User: My target is an RpiB/LacA/LacB family sugar-phosphate isomerase from the Patescibacteria group: MNHKPPIFIGADHAGWELKQAIKKYFFDSGYDVTDFGNLDLDPNDDYPDFALAVAQNVAAVENARGFLFCGSAQGMVMCANKVKGIRAALGWSINAARSSRRHNDANILCLPARDLALSLARQIVDLWLFTPKSSEERHARRVQKIAEYEAQQTN

My starting binder is this nanobody: EVQLVESGGRLVRTGGSLRLSCAASGFTSNIAAVGWFRQAPGKEREVVAAIVQAGGFTWHADFVKGRFTISRDNAKNTVYLQMNSLKPEDTAVYYCAALEPGRKIRASQVDYWGQGTQVTVSS

Computed backbone of the complex, before any changes:
């Protein structure tokens, strides 16, 4: 990647502190970061509000990358993947994050704040941003089948 | 069907300002993004600025950053392009564009185009 992509982030209350720390890290590193919330800690918020905002923007903006933070991150992955053009992956480990880029061309990474220390989370987001997708035909073919299914869906 | 009608294009002097409007009508609920493209004579259409419905994110091409601002009035179903510090290089037909979900903001993926409005910047 020859230049820094636009970055979109979001978190519910369980991921809020991790989001703030990663947001600062991205800002200090020179990324263009847009935070779709929650902007304040609100224990009553609902993760789909943030997942859908991030996912819809990543789907529309060329070369954009998204990060979603919550407790287990499972709901964030499920919700983001309802948006056409999104390949959201769960980033619980360095290997999981790398594979999501190499094999699955993931454009959103969802981080389980309950399970990740900040230092590991920073390593995961850095590796993920710098990992190119594989050039192997079989990976592109499989992702294309998802895209074809999405194209058949009506809203 | 979505219909887009641009207005506001005219002749202005270098350094001048102009605001373009794009009124949307029809079934606009399935629109994920609206943008402005421009086409100079003999050139391909190029994206100038866009706004994504979810979250209100705005994007501006590097060649217009600091000079042009896209904005939206949801009550009027209208998107604006405020154009300041105009240069002769900005002379083009400006098109409003709308994209359904799953499209990237680029000319080859636009679902609906307006008729275009001419902006001419004189020396």
């Amino acid at each position: 990647m020859n230049h820094k992509p636009p970055i979109f982030i979001g978190a519910d209350h369980a991921g809020w502190e991790l989001k703030q720390a990663i947001k600062k890290y991205f800002f200090d590193s020179g990324y263009d970061v847009t935070d779709f919330g929650n902007l304040d800690l609100d224990p009553n918020d609902d993760y789909p509000d943030f997942a859908l905002a991030v996912a819809q923007n990543v789907a529309a903006v060329e070369n954009a990358r998204g990060f979603l933070f919550c407790g287990s991150a499972q709901g964030m992955v499920m919700c983001a993947n309802k948006v056409k053009g999104i390949r959201a992956a769960l980033g619980w480990s360095i290997n999981a994050a790398r594979s999501s880029r190499r094999h699955n061309d993931a454009n959103i990474l969802c981080l389980p704040a309950r399970d990740l220390a900040l230092s590991l989370a920073r390593q995961i987001v850095d590796l993920w941003l710098f990992t190119p997708k594989s050039s192997e035909e079989r990976h592109a073919r499989r992702v294309q089948k998802i895209a074809e299914y999405e194209a058949q869906q009506t809203n | 069907e979505v219909q887009l009608v641009e207005s506001g294009g005219r002749l202005v002097r270098t350094g001048g300002s102009l605001r373009l409007s794009c009124a949307a009508s029809g079934f606009t609920s399935n629109i994920a993004a609206v943008g402005w493209f421009r086409q100079a004579p003999g050139k391909e259409r190029e994206v100038v600025a866009a706004i994504v419905q979810a979250g209100g994110f705005t994007w501006h091409a590097d060649f217009v950053k600091g000079r042009f601002t896209i904005s939206r009035d949801n009550a009027k179903n209208t998107v604006y392009l405020q154009m300041n510090s105009l240069k002769p290089e900005d002379t083009a037909v400006y098109y409003c564009a709308a994209l359904e979900p799953g499209r990237k903001i680029r000319a080859s993926q636009v679902d609906y185009w307006g008729q275009g409005t001419q902006v001419t910047v004189s020396s």

Where do they meet?

Advisor: The structures and outcomes here all come from computed models of the interface, not from measurements. Numbering runs sequentially along each chain, without an antibody scheme.

The site centres on a target helix and its neighbouring strands and loops. In the binder's CDR2 loop, Val52 rests against target Asn57 and Ala60, Ala54 touches Gln56 and hydrogen-bonds through its backbone to Asn57, and Phe57 lies on Phe8, Thr34 and Val61. In CDR3, Lys104 hydrogen-bonds to the target backbone at Val58 and Ala59, Ile105 pairs backbone to backbone with Ala60, and Arg106 forms a salt bridge with Glu62.

User: The first variant swaps that Phe57 along with CDR3's Asp111, which has no stable target contact. Explain what F57Y with D111N does to binding.

Advisor: The pair enhances predicted binding and becomes the baseline, the design that further swaps are made on. Tyr57 still covers target Phe8, Thr34 and Val61, and Asn111 remains unengaged. One swap adds a hydroxyl and the other removes a negative charge, but the contacts don't reveal which helps.

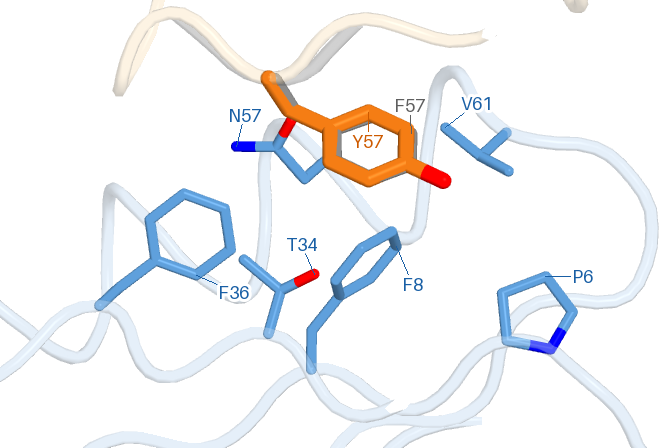
F57Y near target Phe8, Thr34 and Val61, with the old side chain gray, the new one orange and target residues blue. Only one of the repeated predictions is pictured each time, with dashes for its possible hydrogen bonds; the text counts only contacts that most of the models share.

User: Y57S with R106Y replaces that ring and the partner of target Glu62. Is this variant a poorer binder than the baseline?

Advisor: Yes, it is predicted to be far poorer. It has no reliable bound arrangement. Giving up both aromatic packing and a salt bridge probably explains this, though their costs can't be separated.

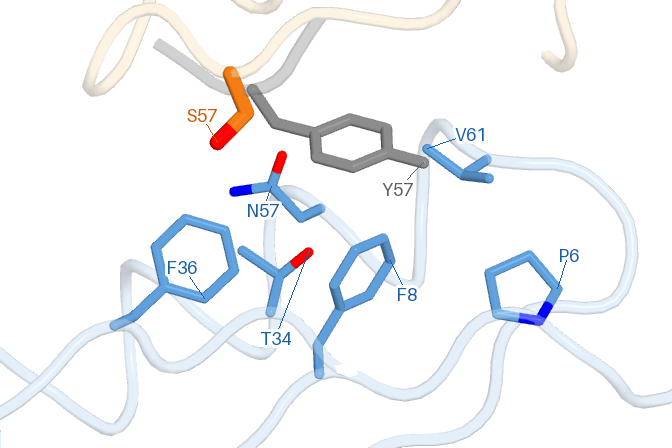
Y57S overlaid on the baseline pose, beside target Phe8, Thr34 and Val61.

User: Gly102 in CDR3 only grazes target Lys84. Will the target be bound less tightly after G102Y?

Advisor: Yes, much less tightly in the prediction. The binder can't be placed with confidence. There may be no room for a ring, or the loop may need a backbone shape that glycine adopts most easily.

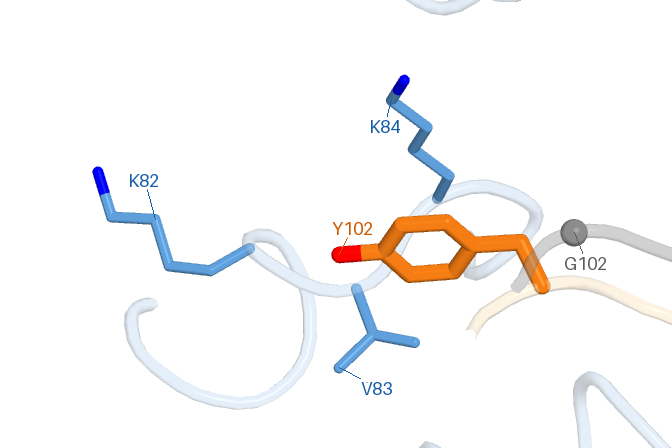
G102Y beside target Lys82, Val83 and Lys84.

User: Its neighbour Pro101 brushes target Lys84 and Asn155. What's P101S likely to do to binding?

Advisor: Likely enhance it, according to the models, so Ser101 joins the baseline. It only skims Lys84, and direct contacts don't explain the gain. Removing proline's backbone constraint may let CDR3 settle more comfortably.

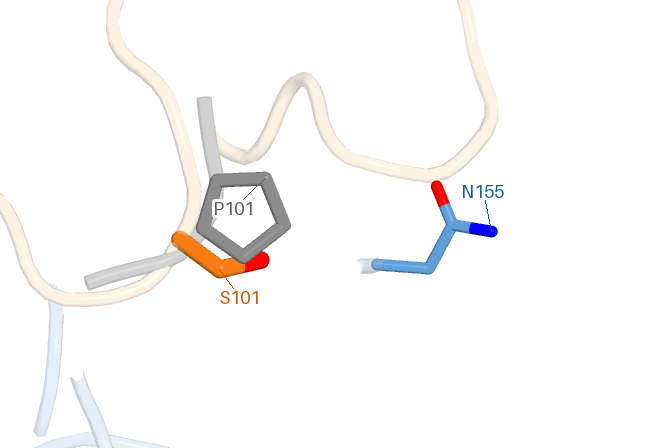
P101S shown with target Asn155.

User: Gly55 in CDR2 makes glancing contact with target Phe36. Should G55T be considered a gain-of-binding variant?

Advisor: Yes, it gains predicted binding and is carried forward. Thr55 nestles against target Phe36, Ala53 and Asn57, and hydrogen-bonds to Asn57. Binder Tyr57 now reaches that asparagine too, while Val52 loses its contact with target Ala60 and Ala54 loses its backbone bond to Asn57. Threonine's methyl and hydroxyl seem to suit this partly nonpolar, partly polar patch well enough to outweigh those losses.

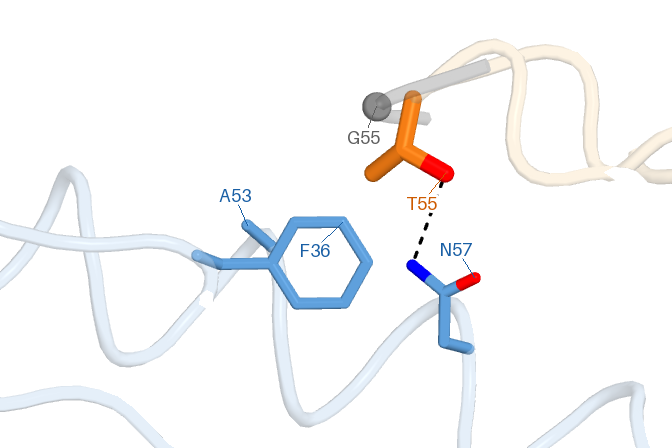
G55T among target Phe36, Ala53 and Asn57.

User: Back in CDR3, Ser101 just skims target Lys84. Explain what S101Y does to binding.

Advisor: It severely impairs predicted binding. No convincing complex emerges, perhaps because a bulky ring crowds the loop at the edge of the site.

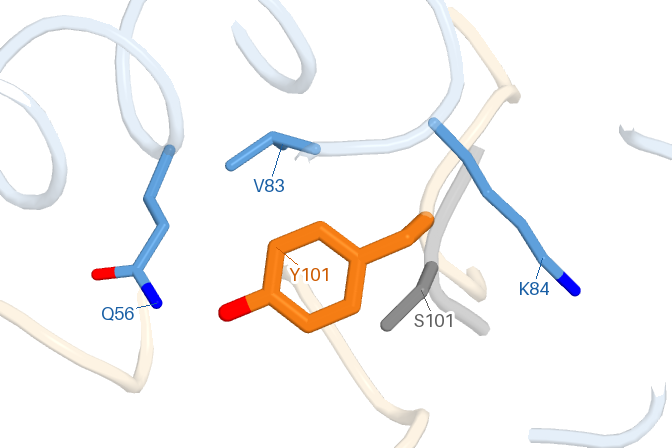
S101Y near target Gln56, Val83 and Lys84.

User: Binder Tyr57 now lies against target Phe8, Thr34, Asn57 and Val61. Is the Y57P variant a poorer binder than the baseline?

Advisor: Yes, a far poorer one in the models. Its position on the target is uncertain. Proline removes the broad aromatic surface and restricts the backbone, and either change could unsettle CDR2.

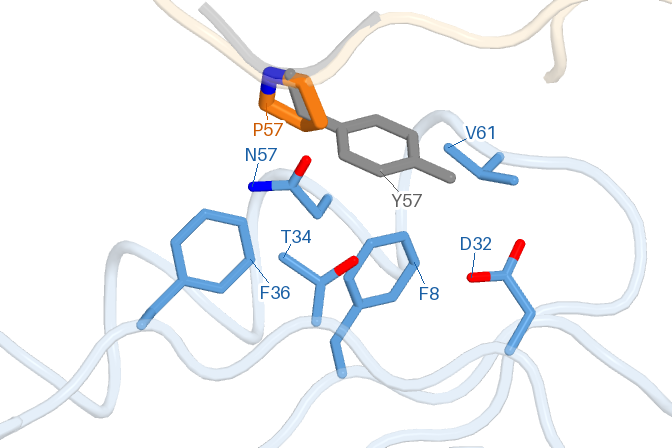
Y57P superimposed on the baseline pose, with target Phe8, Thr34, Asn57 and Val61.

User: Thr55 contacts target Phe36, Ala53 and Asn57, while CDR3's Arg103 lightly touches Ala59 and Ala60. Will the target be bound less tightly after T55N with R103L?

Advisor: Yes, the expected hold is much weaker. There is no dependable pose to inspect. Asparagine lacks threonine's methyl group and leucine removes a positive charge, so either swap could be responsible.

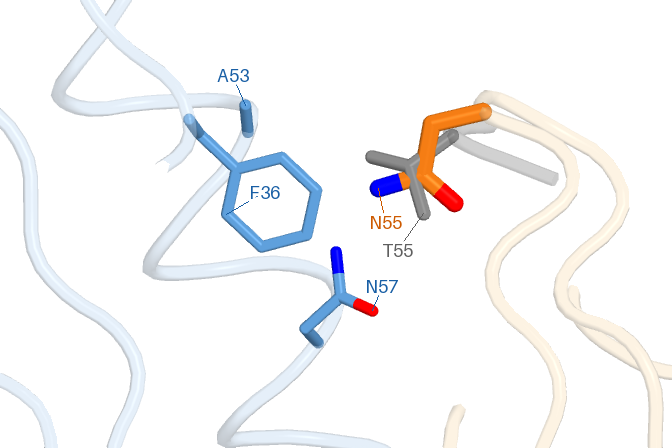
T55N placed on the baseline pose, beside target Phe36, Ala53 and Asn57.

User: Val52 in CDR2 leans on target Asn57. What's V52Y likely to do to binding?

Advisor: Likely diminish it sharply, the prediction says. The binder finds no clear placement. Valine sits against the target helix, where tyrosine is plausibly too large.

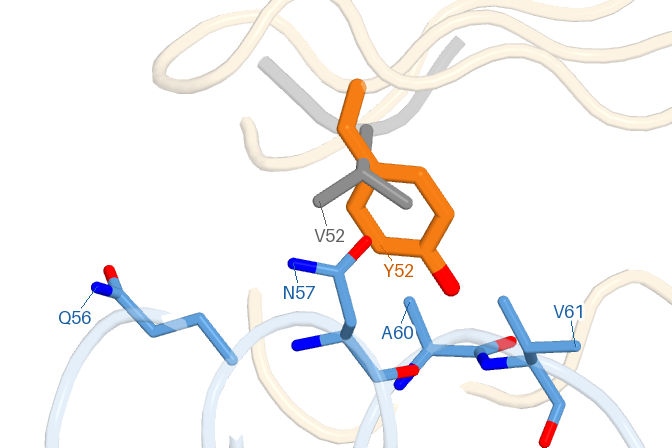
V52Y overlaid on the baseline pose, near target Gln56, Asn57 and Ala60.

User: Binder Arg106 makes the salt bridge to target Glu62. Should R106N be considered a gain-of-binding variant?

Advisor: No, it loses predicted binding. Asn106 still hydrogen-bonds to Glu62, but the charge pairing is gone. Binder Lys104 also loses a bond that it makes in the baseline to the backbone of target Val61. A neutral partner seems an incomplete substitute opposite this glutamate.

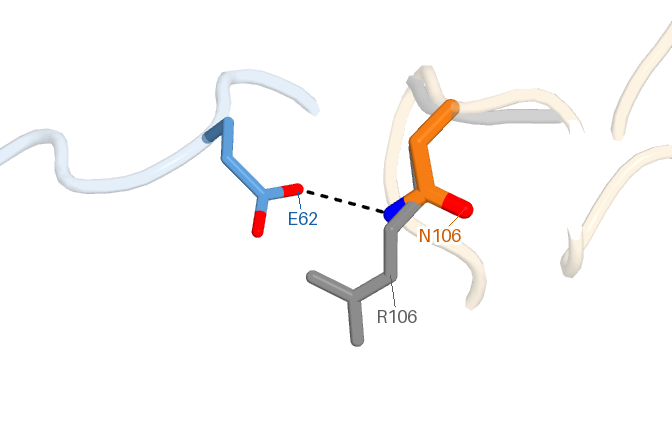
R106N beside target Glu62.

User: V52S puts a smaller residue where valine meets target Asn57. Explain what it does to binding.

Advisor: It greatly impairs computed binding. The models give no trustworthy complex. Serine probably offers too little nonpolar surface, which together with the tyrosine result suggests a space closely fitted to valine.

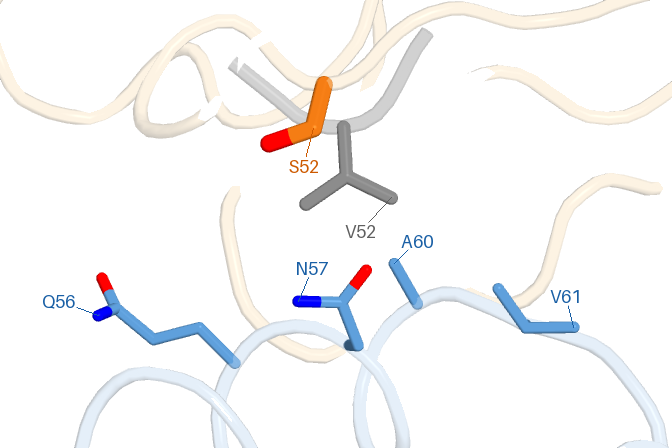
V52S set on the baseline pose, near target Gln56, Asn57 and Ala60.

User: In the baseline, CDR1's Asn30 hydrogen-bonds to target Asn155, and Val52 still meets Asn57. Is the variant with N30Y and V52Y a poorer binder?

Advisor: Yes, it is predicted to be much poorer. Its docking is unresolved. V52Y alone already causes a large loss, so this says little about N30Y except that it provides no rescue.

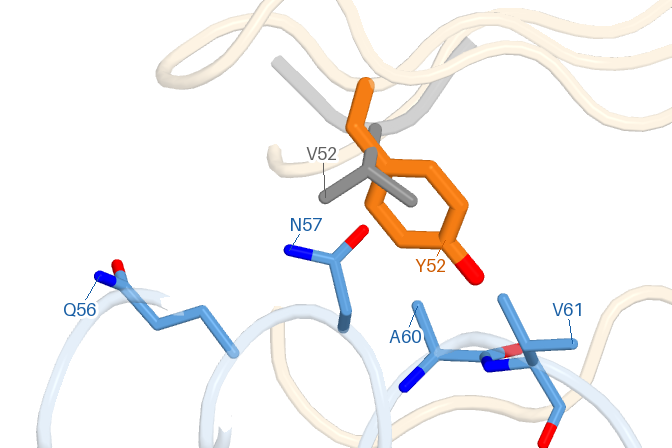
V52Y from the paired swap, overlaid on the baseline pose beside target Asn57 and Ala60.

User: Binder Ser101 has only its faint contact with target Lys84. Will the target be bound less tightly after S101W?

Advisor: Yes, far less tightly, as modelled. Trp101 does pack against target Gln56, but binder Lys104 loses its bond to the Val61 backbone. The large ring may shift CDR3, so a new contact can come with a worse overall fit.

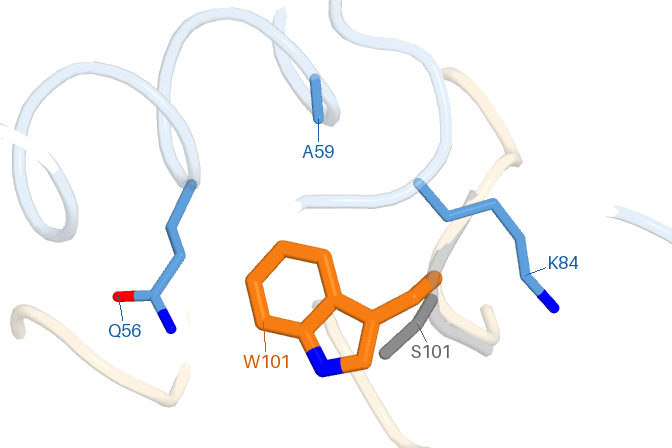
S101W with target Gln56, Ala59 and Lys84.

User: Lys104 itself rests on target Ala59 and bonds to the backbone of Val58, Ala59 and Val61. What's K104R likely to do to binding?

Advisor: It is expected to diminish it greatly. No reliable pose remains, although the charge is conserved. Lysine's compact ammonium tip probably fits among the backbone carbonyls at the end of the helix in a way that arginine's wide, flat group cannot.

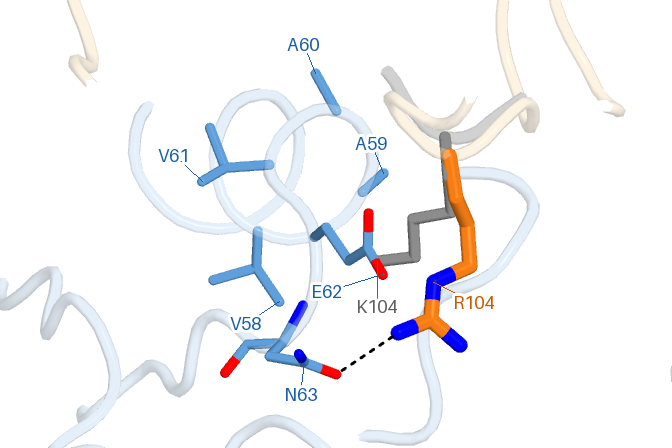
K104R alongside target Val58, Ala59, Ala60 and Val61.

User: In CDR2, Val52 sits against target Asn57 and Trp59 grazes Val61. Should V52H with W59Y be considered a gain-of-binding variant?

Advisor: No, it suffers a large loss of predicted binding. The bound geometry is uncertain. A larger, more polar histidine would fit the pattern of poor replacements for Val52, but W59Y may contribute too.

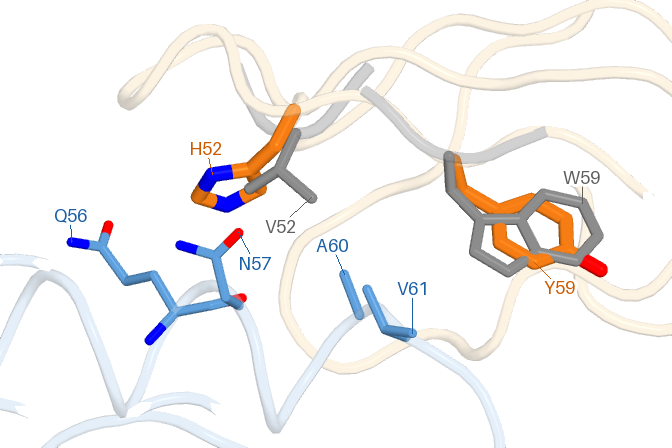
V52H and W59Y superimposed on the baseline pose, near target Asn57, Ala60 and Val61.

User: In CDR3, Leu99 has no lasting target contact and Ser101 brushes Lys84. Explain what L99N with S101Q does to binding.

Advisor: The pair impairs modelled binding. Asn99 remains unengaged and Gln101 still brushes target Lys84, so the contacts offer no explanation. Either swap might alter the loop's shape.

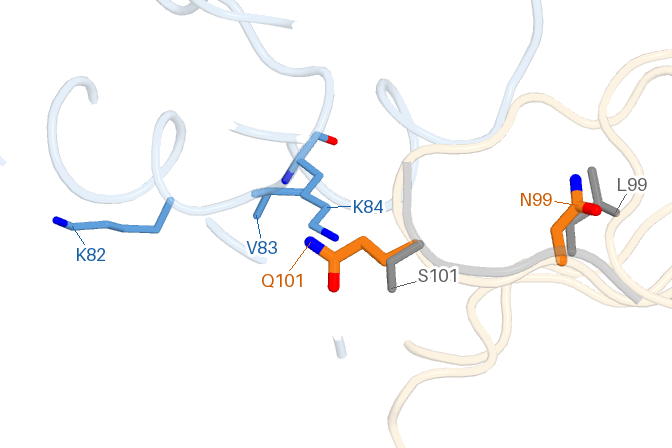
S101Q and L99N shown with target Lys82, Val83 and Lys84.

User: Y57H changes the ring that covers target Phe8, Thr34, Asn57 and Val61. Is this variant a poorer binder than the baseline?

Advisor: Yes, far poorer by prediction. His57 keeps target Phe8 and Thr34 and picks up Phe36, but loses Asn57 and Val61. The smaller, more polar ring apparently can't span the gap from the strands to the helix.

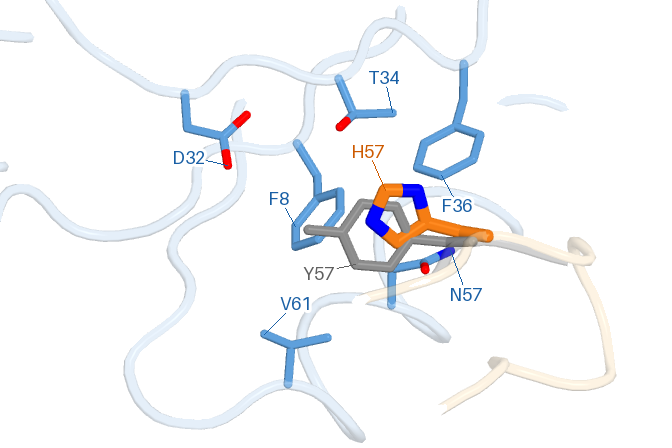
Y57H among target Phe8, Thr34, Phe36, Asn57 and Val61.

User: Y57R puts a long side chain where tyrosine covers that same patch. Will the target be bound less tightly?

Advisor: Yes, much less tightly in the models. They settle on no credible arrangement. A flexible, charged side chain is probably a poor match for the nonpolar surfaces of target Phe8 and Val61.

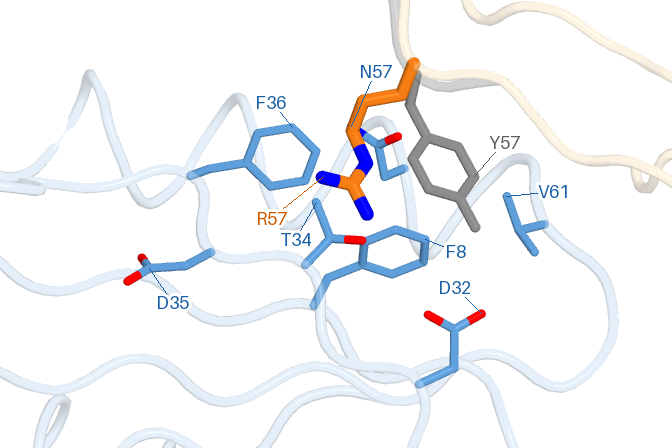
Y57R overlaid on the baseline pose, near target Phe8, Asp32, Thr34 and Val61.

User: Which design comes out best overall?

Advisor: The one carrying G55T, F57Y, P101S and D111N. Its predicted binding is far better than the starting design's, and its interface is modelled with confidence. Its sequence is: EVQLVESGGRLVRTGGSLRLSCAASGFTSNIAAVGWFRQAPGKEREVVAAIVQATGYTWHADFVKGRFTISRDNAKNTVYLQMNSLKPEDTAVYYCAALESGRKIRASQVNYWGQGTQVTVSS

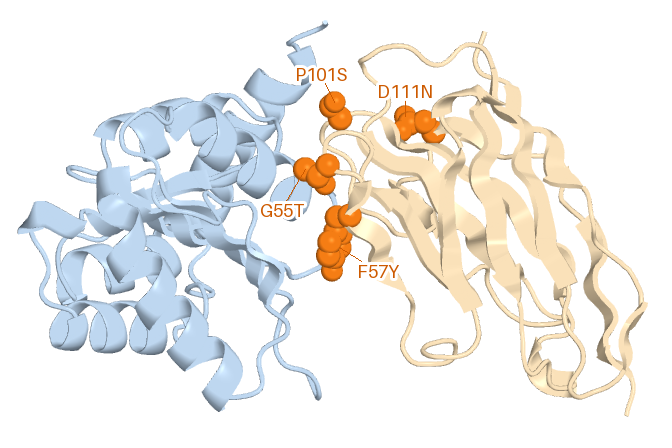
The whole final complex, with the target pale blue, the binder pale orange and the side chains that differ from the start as orange spheres.

User: What does this target want from a binder?

Advisor: The predictions favor close packing from CDR2 and precise polar contacts from CDR3. In CDR2, that means a tyrosine-like ring at position 57 across target Phe8, Thr34, Asn57 and Val61, although tyrosine's advantage over phenylalanine is never separated from D111N. It also means threonine at 55, to pack on target Phe36 and Ala53 and bond to Asn57, and a compact, nonpolar valine at 52. Ala54 adds contact with target Gln56.

In CDR3, they favor lysine at 104 for the target backbone at the helix end, positively charged arginine at 106 opposite Glu62, and small residues before them, serine at 101 and glycine at 102. The best design also bonds Ile105 to target Ala60 and Asn30 to target Asn155, though no variant tests either alone.

The swaps to avoid, by these predictions, are bulky rings at binder positions 52, 101 and 102, serine at 52, histidine, proline or arginine at 57, arginine at 104, and neutral asparagine at 106.